# Substitutions at the interface of an antibody Fv and a STAS domain protein

The target is a STAS domain-containing protein from Hymenobacter. Its site is largely helical, with a patch of leucine, alanine and tyrosine bordered by charged side chains and by a loop that presents a proline and a histidine.

Target sequence: MLTVYCDQLPNSYLLILASERQATDPHALARALGRAGRSGKTSVWVDCSLLALADATPDTGLLLRAYHEAFAARGIEMVVAHASPELRQCLVGPRSKPGPALVDSLVDASNFKLLPALE

Starting Fv: VH: QVQLQQSGADLVRPGASVKLSCTASGFTSTNYLMHWVKQRPEQGLEWIGRILPGNGDTKYAPKFQDKATLTADTSSNTAYLQLSSLTSEDTAVYYCGRGLYLSSWGQGTTLTVSS VL: DIVMTQSQKLMSTSVGDRVSITCKASQIIEIHVAWYQQKPGQSPKPLIYLLDYRNTGVPDRFTGSGSGTDFTLTINNVQSDDLADYFCLQTYSAGYTFGAGTKLELK

All structures and binding outcomes described here are computed predictions, and none has been measured. Numbering is sequential along each chain and follows no antibody scheme. Binder residues carry the prefix VH or VL, and unprefixed residues belong to the target.

In the starting model, VL covers the helical patch of L62, L63, A66 and Y67 and reaches R38 and H27, while VH rests against M1 and P26. Each variant is made from, and compared with, the best design so far, called the reference.

## VH G54R

VH G54, in CDR-H2, has no consistent contact with the target. With arginine in its place, engagement with the target likely fades, and the starting design remains the reference. The variant yields no reliable model of the complex, so no contacts are available to explain the decline.

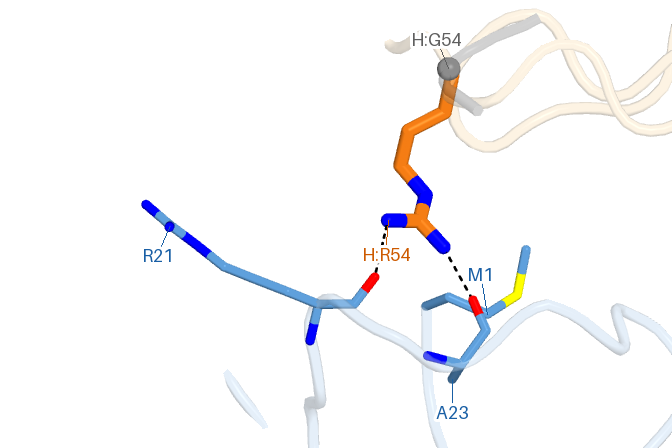
VH G54R with target M1, R21 and A23, showing the old side chain in gray, the new one in orange and target residues in blue. Here and below, any dashes link polar atoms that lie close in one sampled model; the discussion ignores those that don't recur across predictions.

## VL E30D

VL E30, in CDR-L1, forms a salt bridge with R38 and a hydrogen bond to Y67. In silico, the affinity of the aspartate variant is on par with the reference, and the substitution is not adopted. VL D30 keeps both interactions and also lies against Y67, while VL L50 gains contact with L62. The position appears to tolerate a shorter side chain that preserves the carboxylate.

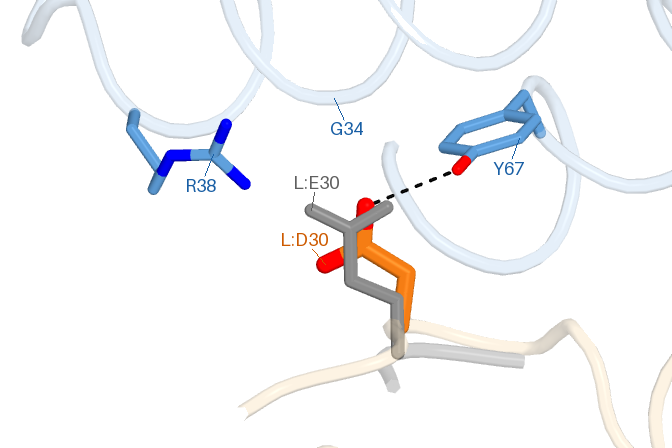
VL E30D with target G34, R38 and Y67.

## VL E30Y

The same glutamate, partner to R38 and Y67, is next replaced by tyrosine. Our calculations indicate that this strongly disfavors complex formation, and the glutamate stays. The Fv can no longer be placed on the target with confidence. Since aspartate is tolerated, loss of the negative charge opposite R38 is a plausible cause, although the bulk of the ring may also contribute.

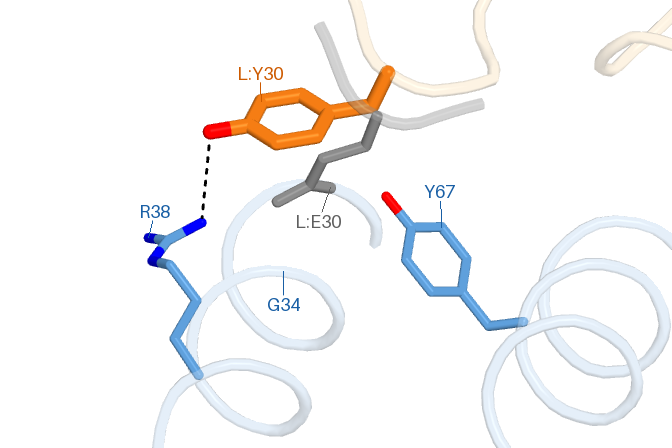
VL E30Y with target G34, R38 and Y67.

## VL Y53N

VL Y53, in CDR-L2, lies against A66 and here becomes asparagine. Predicted affinity for the target worsens sharply, leaving the reference unchanged. No dependable bound arrangement emerges, so any explanation is tentative, but a small polar amide probably covers the nonpolar helix surface less well than an aromatic ring.

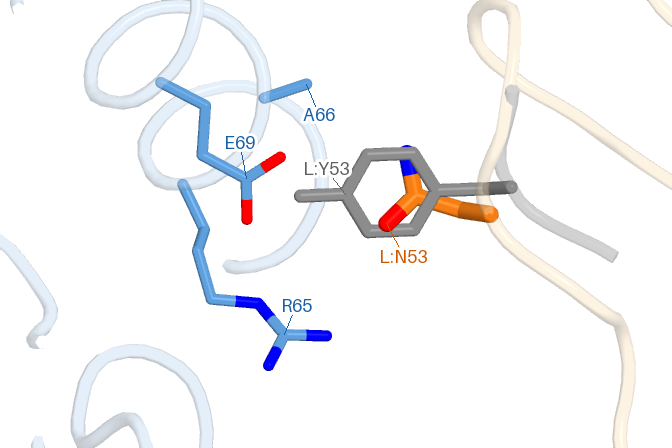
VL Y53N with target R65, A66 and E69.

## VL A94E

VL A94, in CDR-L3, only grazes H27 and R31. Per the model, glutamate at this position probably enhances recognition of the target, and the variant becomes the reference.

VL E94 sits against H27, and elsewhere VH N31 gains hydrogen bonds to D55 and the backbone of A54. No salt bridge with R31 appears. The benefit may therefore come from the longer reach of the side chain and a small adjustment in how the whole Fv is seated.

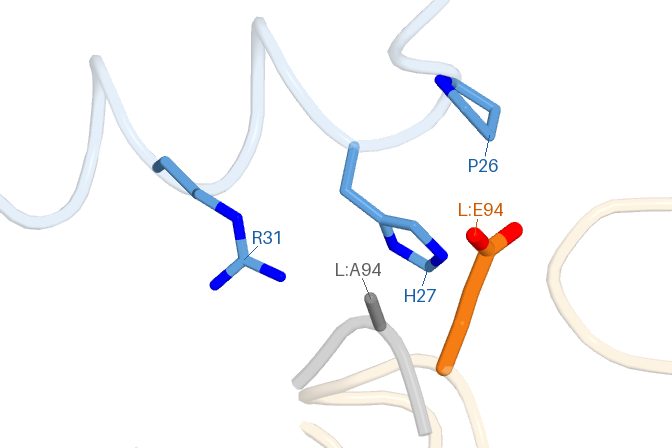
VL A94E with target P26, H27 and R31.

## VH L33W

VH L33, in CDR-H1, rests on P26. When it is enlarged to tryptophan, engagement is expected to weaken, so leucine is retained. The indole touches both M1 and P26, VL T91 gains a backbone hydrogen bond to H27, and VL E94 reaches P26. These added contacts do not account for the decline, and they illustrate that a more extensive interface need not be a more favorable one.

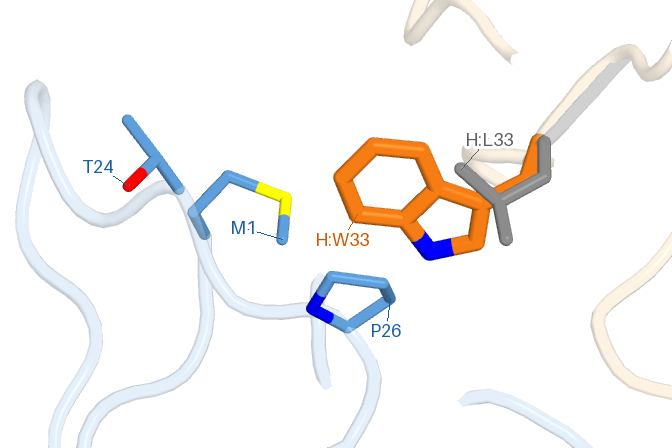
VH L33W with target M1, T24 and P26.

## VH L100Y

VH L100, in CDR-H3, lies against P26 and makes a backbone hydrogen bond to D59. In silico, the affinity of the tyrosine variant declines relative to the reference, and it is set aside. The backbone bond survives, but the ring lies against H27 and D59 and no longer against P26. Leucine's aliphatic side chain may simply be the better match for the nonpolar proline ring.

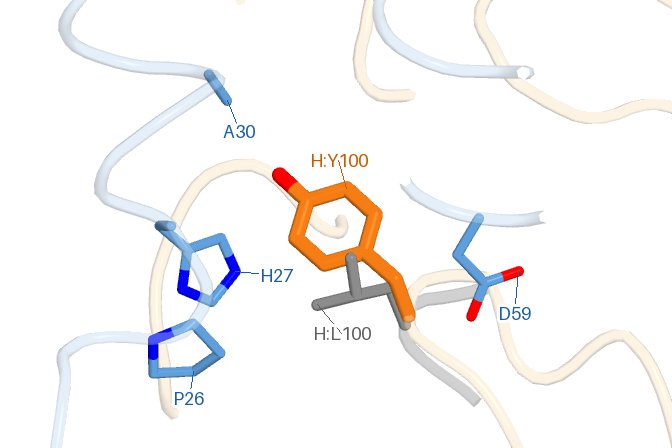
VH L100Y with target P26, H27, A30 and D59.

## VH R50W

VH R50, in CDR-H2, makes only glancing contact with T24 and P26. Our calculations indicate that tryptophan here disfavors complex formation, and arginine is kept.

VH W50 settles against P26, while VL D52 gains a salt bridge with R95 and VL Y53 also meets that residue. However, VL E94 now lies close to the like-charged D25. Removing a positive charge while two carboxylates approach each other may cost more than the new contacts return.

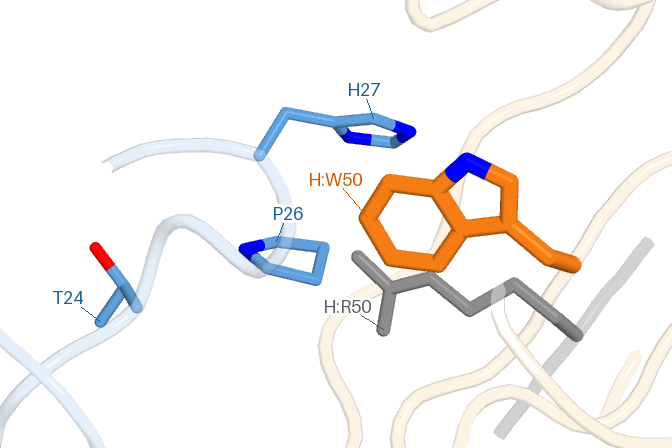
VH R50W with target T24, P26 and H27.

## VL Y96Q

VL Y96, in CDR-L3, both lies against H27 and hydrogen bonds to it. On substitution with glutamine, computed affinity worsens, and the reference stands. VL Q96 scarcely reaches H27. VH N55 gains hydrogen bonds to the backbones of R21 and A23, and VL E94 meets P26, but these apparently do not compensate. Hydrogen-bonding capacity seems insufficient without the reach and flat surface of tyrosine.

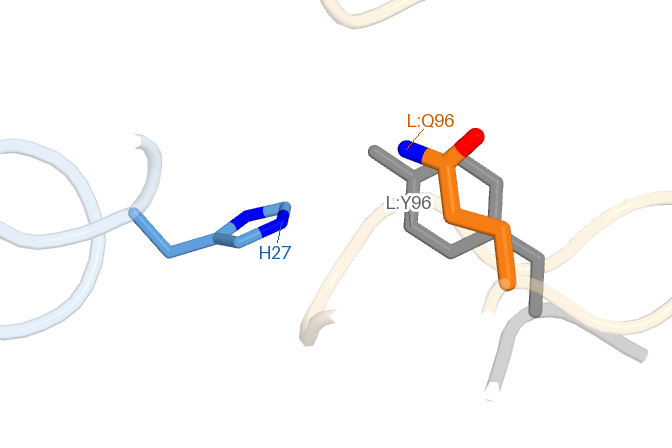
VL Y96Q with target H27.

## VH L100E

VH L100, with its P26 contact and backbone hydrogen bond to D59, now becomes glutamate. Per the model, this probably impairs recognition, and leucine stays. VH E100 touches H27 and hydrogen bonds to it, but both original interactions are lost. As with tyrosine, contact with H27 seems a poor exchange for contact with P26, and a carboxylate may also be unwelcome near D59.

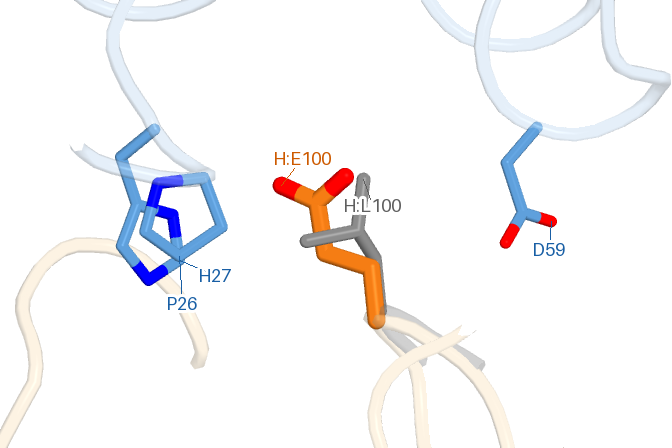
VH L100E with target P26, H27 and D59.

## VH G54R in the VL A94E background

VH G54, still without a consistent target contact, is again replaced by arginine, now in a reference carrying VL A94E. Modelled engagement likely intensifies, and the design with both substitutions becomes the reference.

VH R54 forms a salt bridge with D55, and VL T91 gains a backbone hydrogen bond to H27. The same arginine is unfavorable in the starting design, which differs only at VL position 94. One interpretation is that VL A94E seats VH near A54 and D55, bringing an acidic partner within reach. The value of a substitution can thus depend on a residue in the other chain.

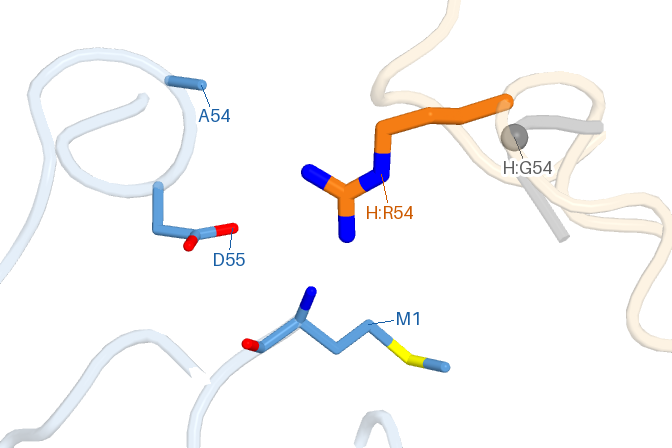
VH G54R with target M1, A54 and D55.

## VL Y96L

VL Y96, which holds H27 through packing and a hydrogen bond, is changed to leucine. In silico, affinity falls below that of the reference, so tyrosine is retained. VL L96 makes no lasting contact with the target. Neither a polar nor an aliphatic replacement maintains the hold on H27, suggesting that this histidine is best served by a long aromatic side chain with a hydroxyl group.

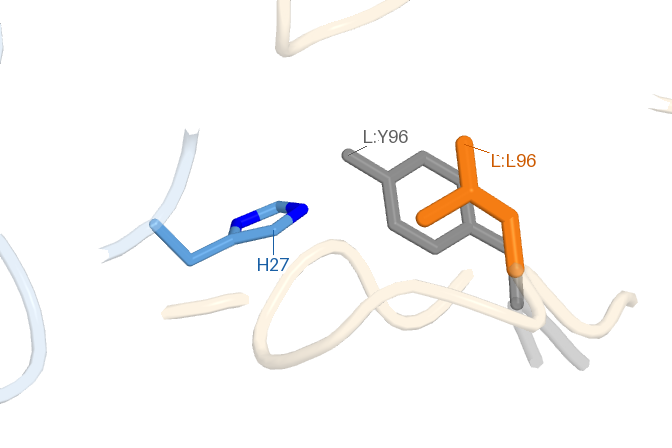
VL Y96L with target H27.

## VH Y101F

VH Y101, in CDR-H3, lies against D59, and substitution with phenylalanine removes only its hydroxyl. Our calculations indicate that this favors complex formation, and it is carried forward with VL A94E and VH G54R.

VH F101 keeps the D59 contact and extends to L62 and L63. VH L100 gains contact with H27, while VH D57 loses contact with T24. Without a polar group that needs water or a bonding partner, the ring can probably settle more fully against the two leucines.

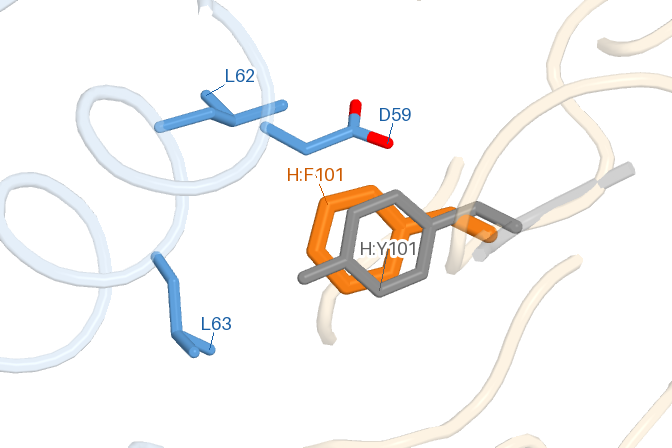
VH Y101F with target D59, L62 and L63.

## VH N31D

VH N31, in CDR-H1, rests on A54 and hydrogen bonds to its backbone. With the similarly shaped aspartate, predicted affinity worsens greatly, and asparagine is kept.

VH D31 loses the A54 interactions and places a negative charge near D55. Elsewhere, VH L100 parts from H27, and VL Y92 loses its packing and backbone hydrogen bond with R31. Exchanging a hydrogen-bond donor for a repelling charge probably unsettles the interface well beyond the substituted position.

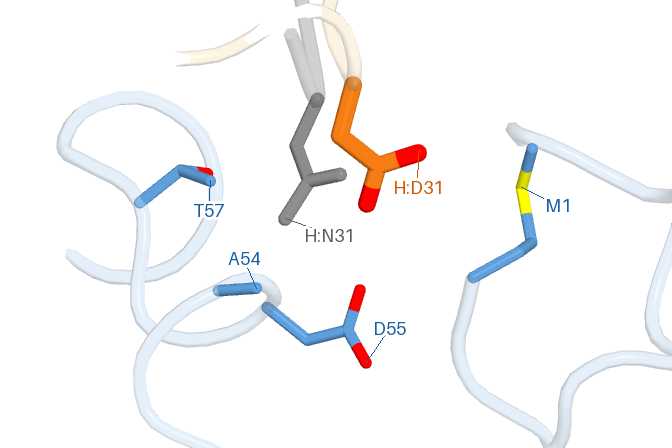
VH N31D with target M1, A54, D55 and T57.

## VL Y92L

VL Y92, in CDR-L3, lies against R31 and makes a backbone hydrogen bond to it. Per the model, leucine here probably impairs recognition severely, and the reference is unchanged. VL L92 loses both interactions and merely brushes H27. Although leucine has the same backbone groups, the aromatic ring may be needed to rest along the arginine and hold the loop in bonding position.

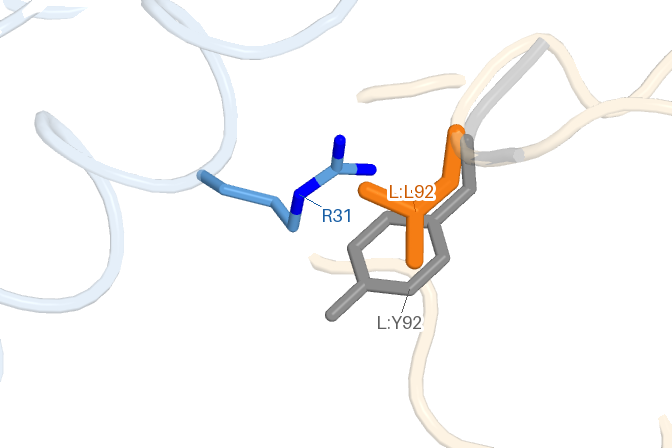
VL Y92L with target R31.

## VH L100N

In the current reference, VH L100 touches P26, H27 and D59 and retains its backbone hydrogen bond to D59. With asparagine, engagement is predicted to fade markedly, so leucine remains.

Only the backbone bond persists at this position. The contacts of VH F101 with L63, VL Y92 with R31 and VL E94 with P26 also disappear. Because asparagine is close to leucine in size, the result points to a need for nonpolar character. Tyrosine, glutamate and asparagine all forfeit the contact with P26.

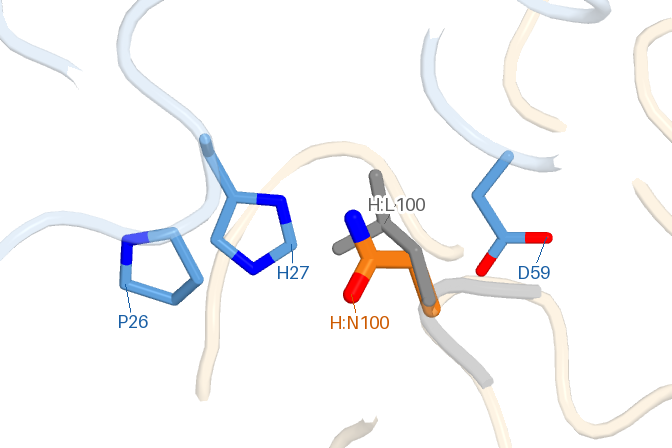
VH L100N with target P26, H27 and D59.

## VL I31V

VL I31, in CDR-L1, spans A66 and Y67, and valine shortens it by one carbon. In silico, affinity declines steeply relative to the reference, and isoleucine is retained.

VL V31 keeps Y67 but loses A66. VH R50 gains contact with P26 and VL E30 with Y67, whereas VH L100 leaves H27 and VL Y92 loses both interactions with R31. The extra carbon may help set the position of the Fv on the helix, which would explain such distant effects from a conservative substitution.

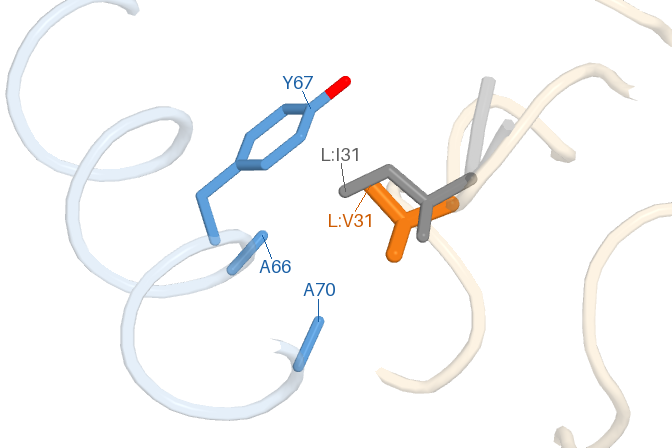
VL I31V with target A66, Y67 and A70.

## The design carrying VL A94E, VH G54R and VH Y101F

The best design overall combines these three substitutions. It is predicted to bind far better than the starting Fv, and its interface is modelled with confidence.

Final Fv: VH: QVQLQQSGADLVRPGASVKLSCTASGFTSTNYLMHWVKQRPEQGLEWIGRILPRNGDTKYAPKFQDKATLTADTSSNTAYLQLSSLTSEDTAVYYCGRGLFLSSWGQGTTLTVSS VL: DIVMTQSQKLMSTSVGDRVSITCKASQIIEIHVAWYQQKPGQSPKPLIYLLDYRNTGVPDRFTGSGSGTDFTLTINNVQSDDLADYFCLQTYSEGYTFGAGTKLELK

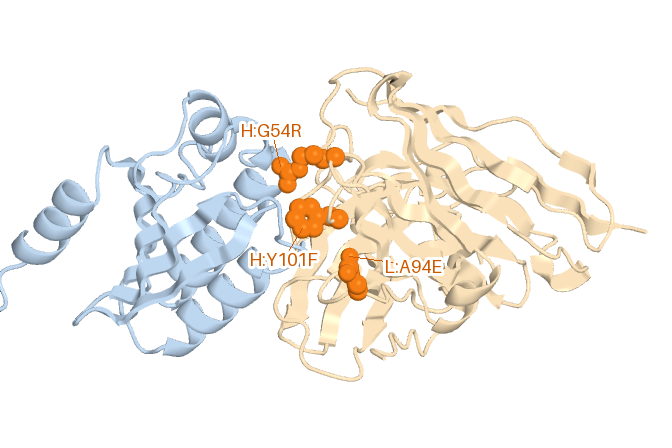
The whole final complex, with the target in pale blue, the binder in pale orange and the side chains of VL A94E, VH G54R and VH Y101F as orange spheres.

## What the target wants from a binder

On the helical patch of L62, L63, A66 and Y67, the predictions favor close nonpolar coverage, with isoleucine at VL 31, tyrosine at VL 53 and phenylalanine at VH 101. VL H32, VL Y49 and VL L50 complete this surface, although they are not varied. Around P26, H27 and R31, the preferred residues are leucines at VH 33 and VH 100, tyrosines at VL 92 and VL 96, and glutamate at VL 94.

At the charged margins, the predictions favor complementary partners. R38 is suited by either acidic residue at VL 30. The A54 and D55 region is suited by a neutral amide at VH 31 and, once VL E94 is present, arginine at VH 54.

The models argue against placing an acid beside D55, removing the acid opposite R38, or introducing tryptophan at VH 33 or VH 50. They also disfavor polar or bulkier replacements for VH L100, and smaller side chains in place of VL I31, VL Y53, VL Y92 or VL Y96, even when new contacts appear elsewhere.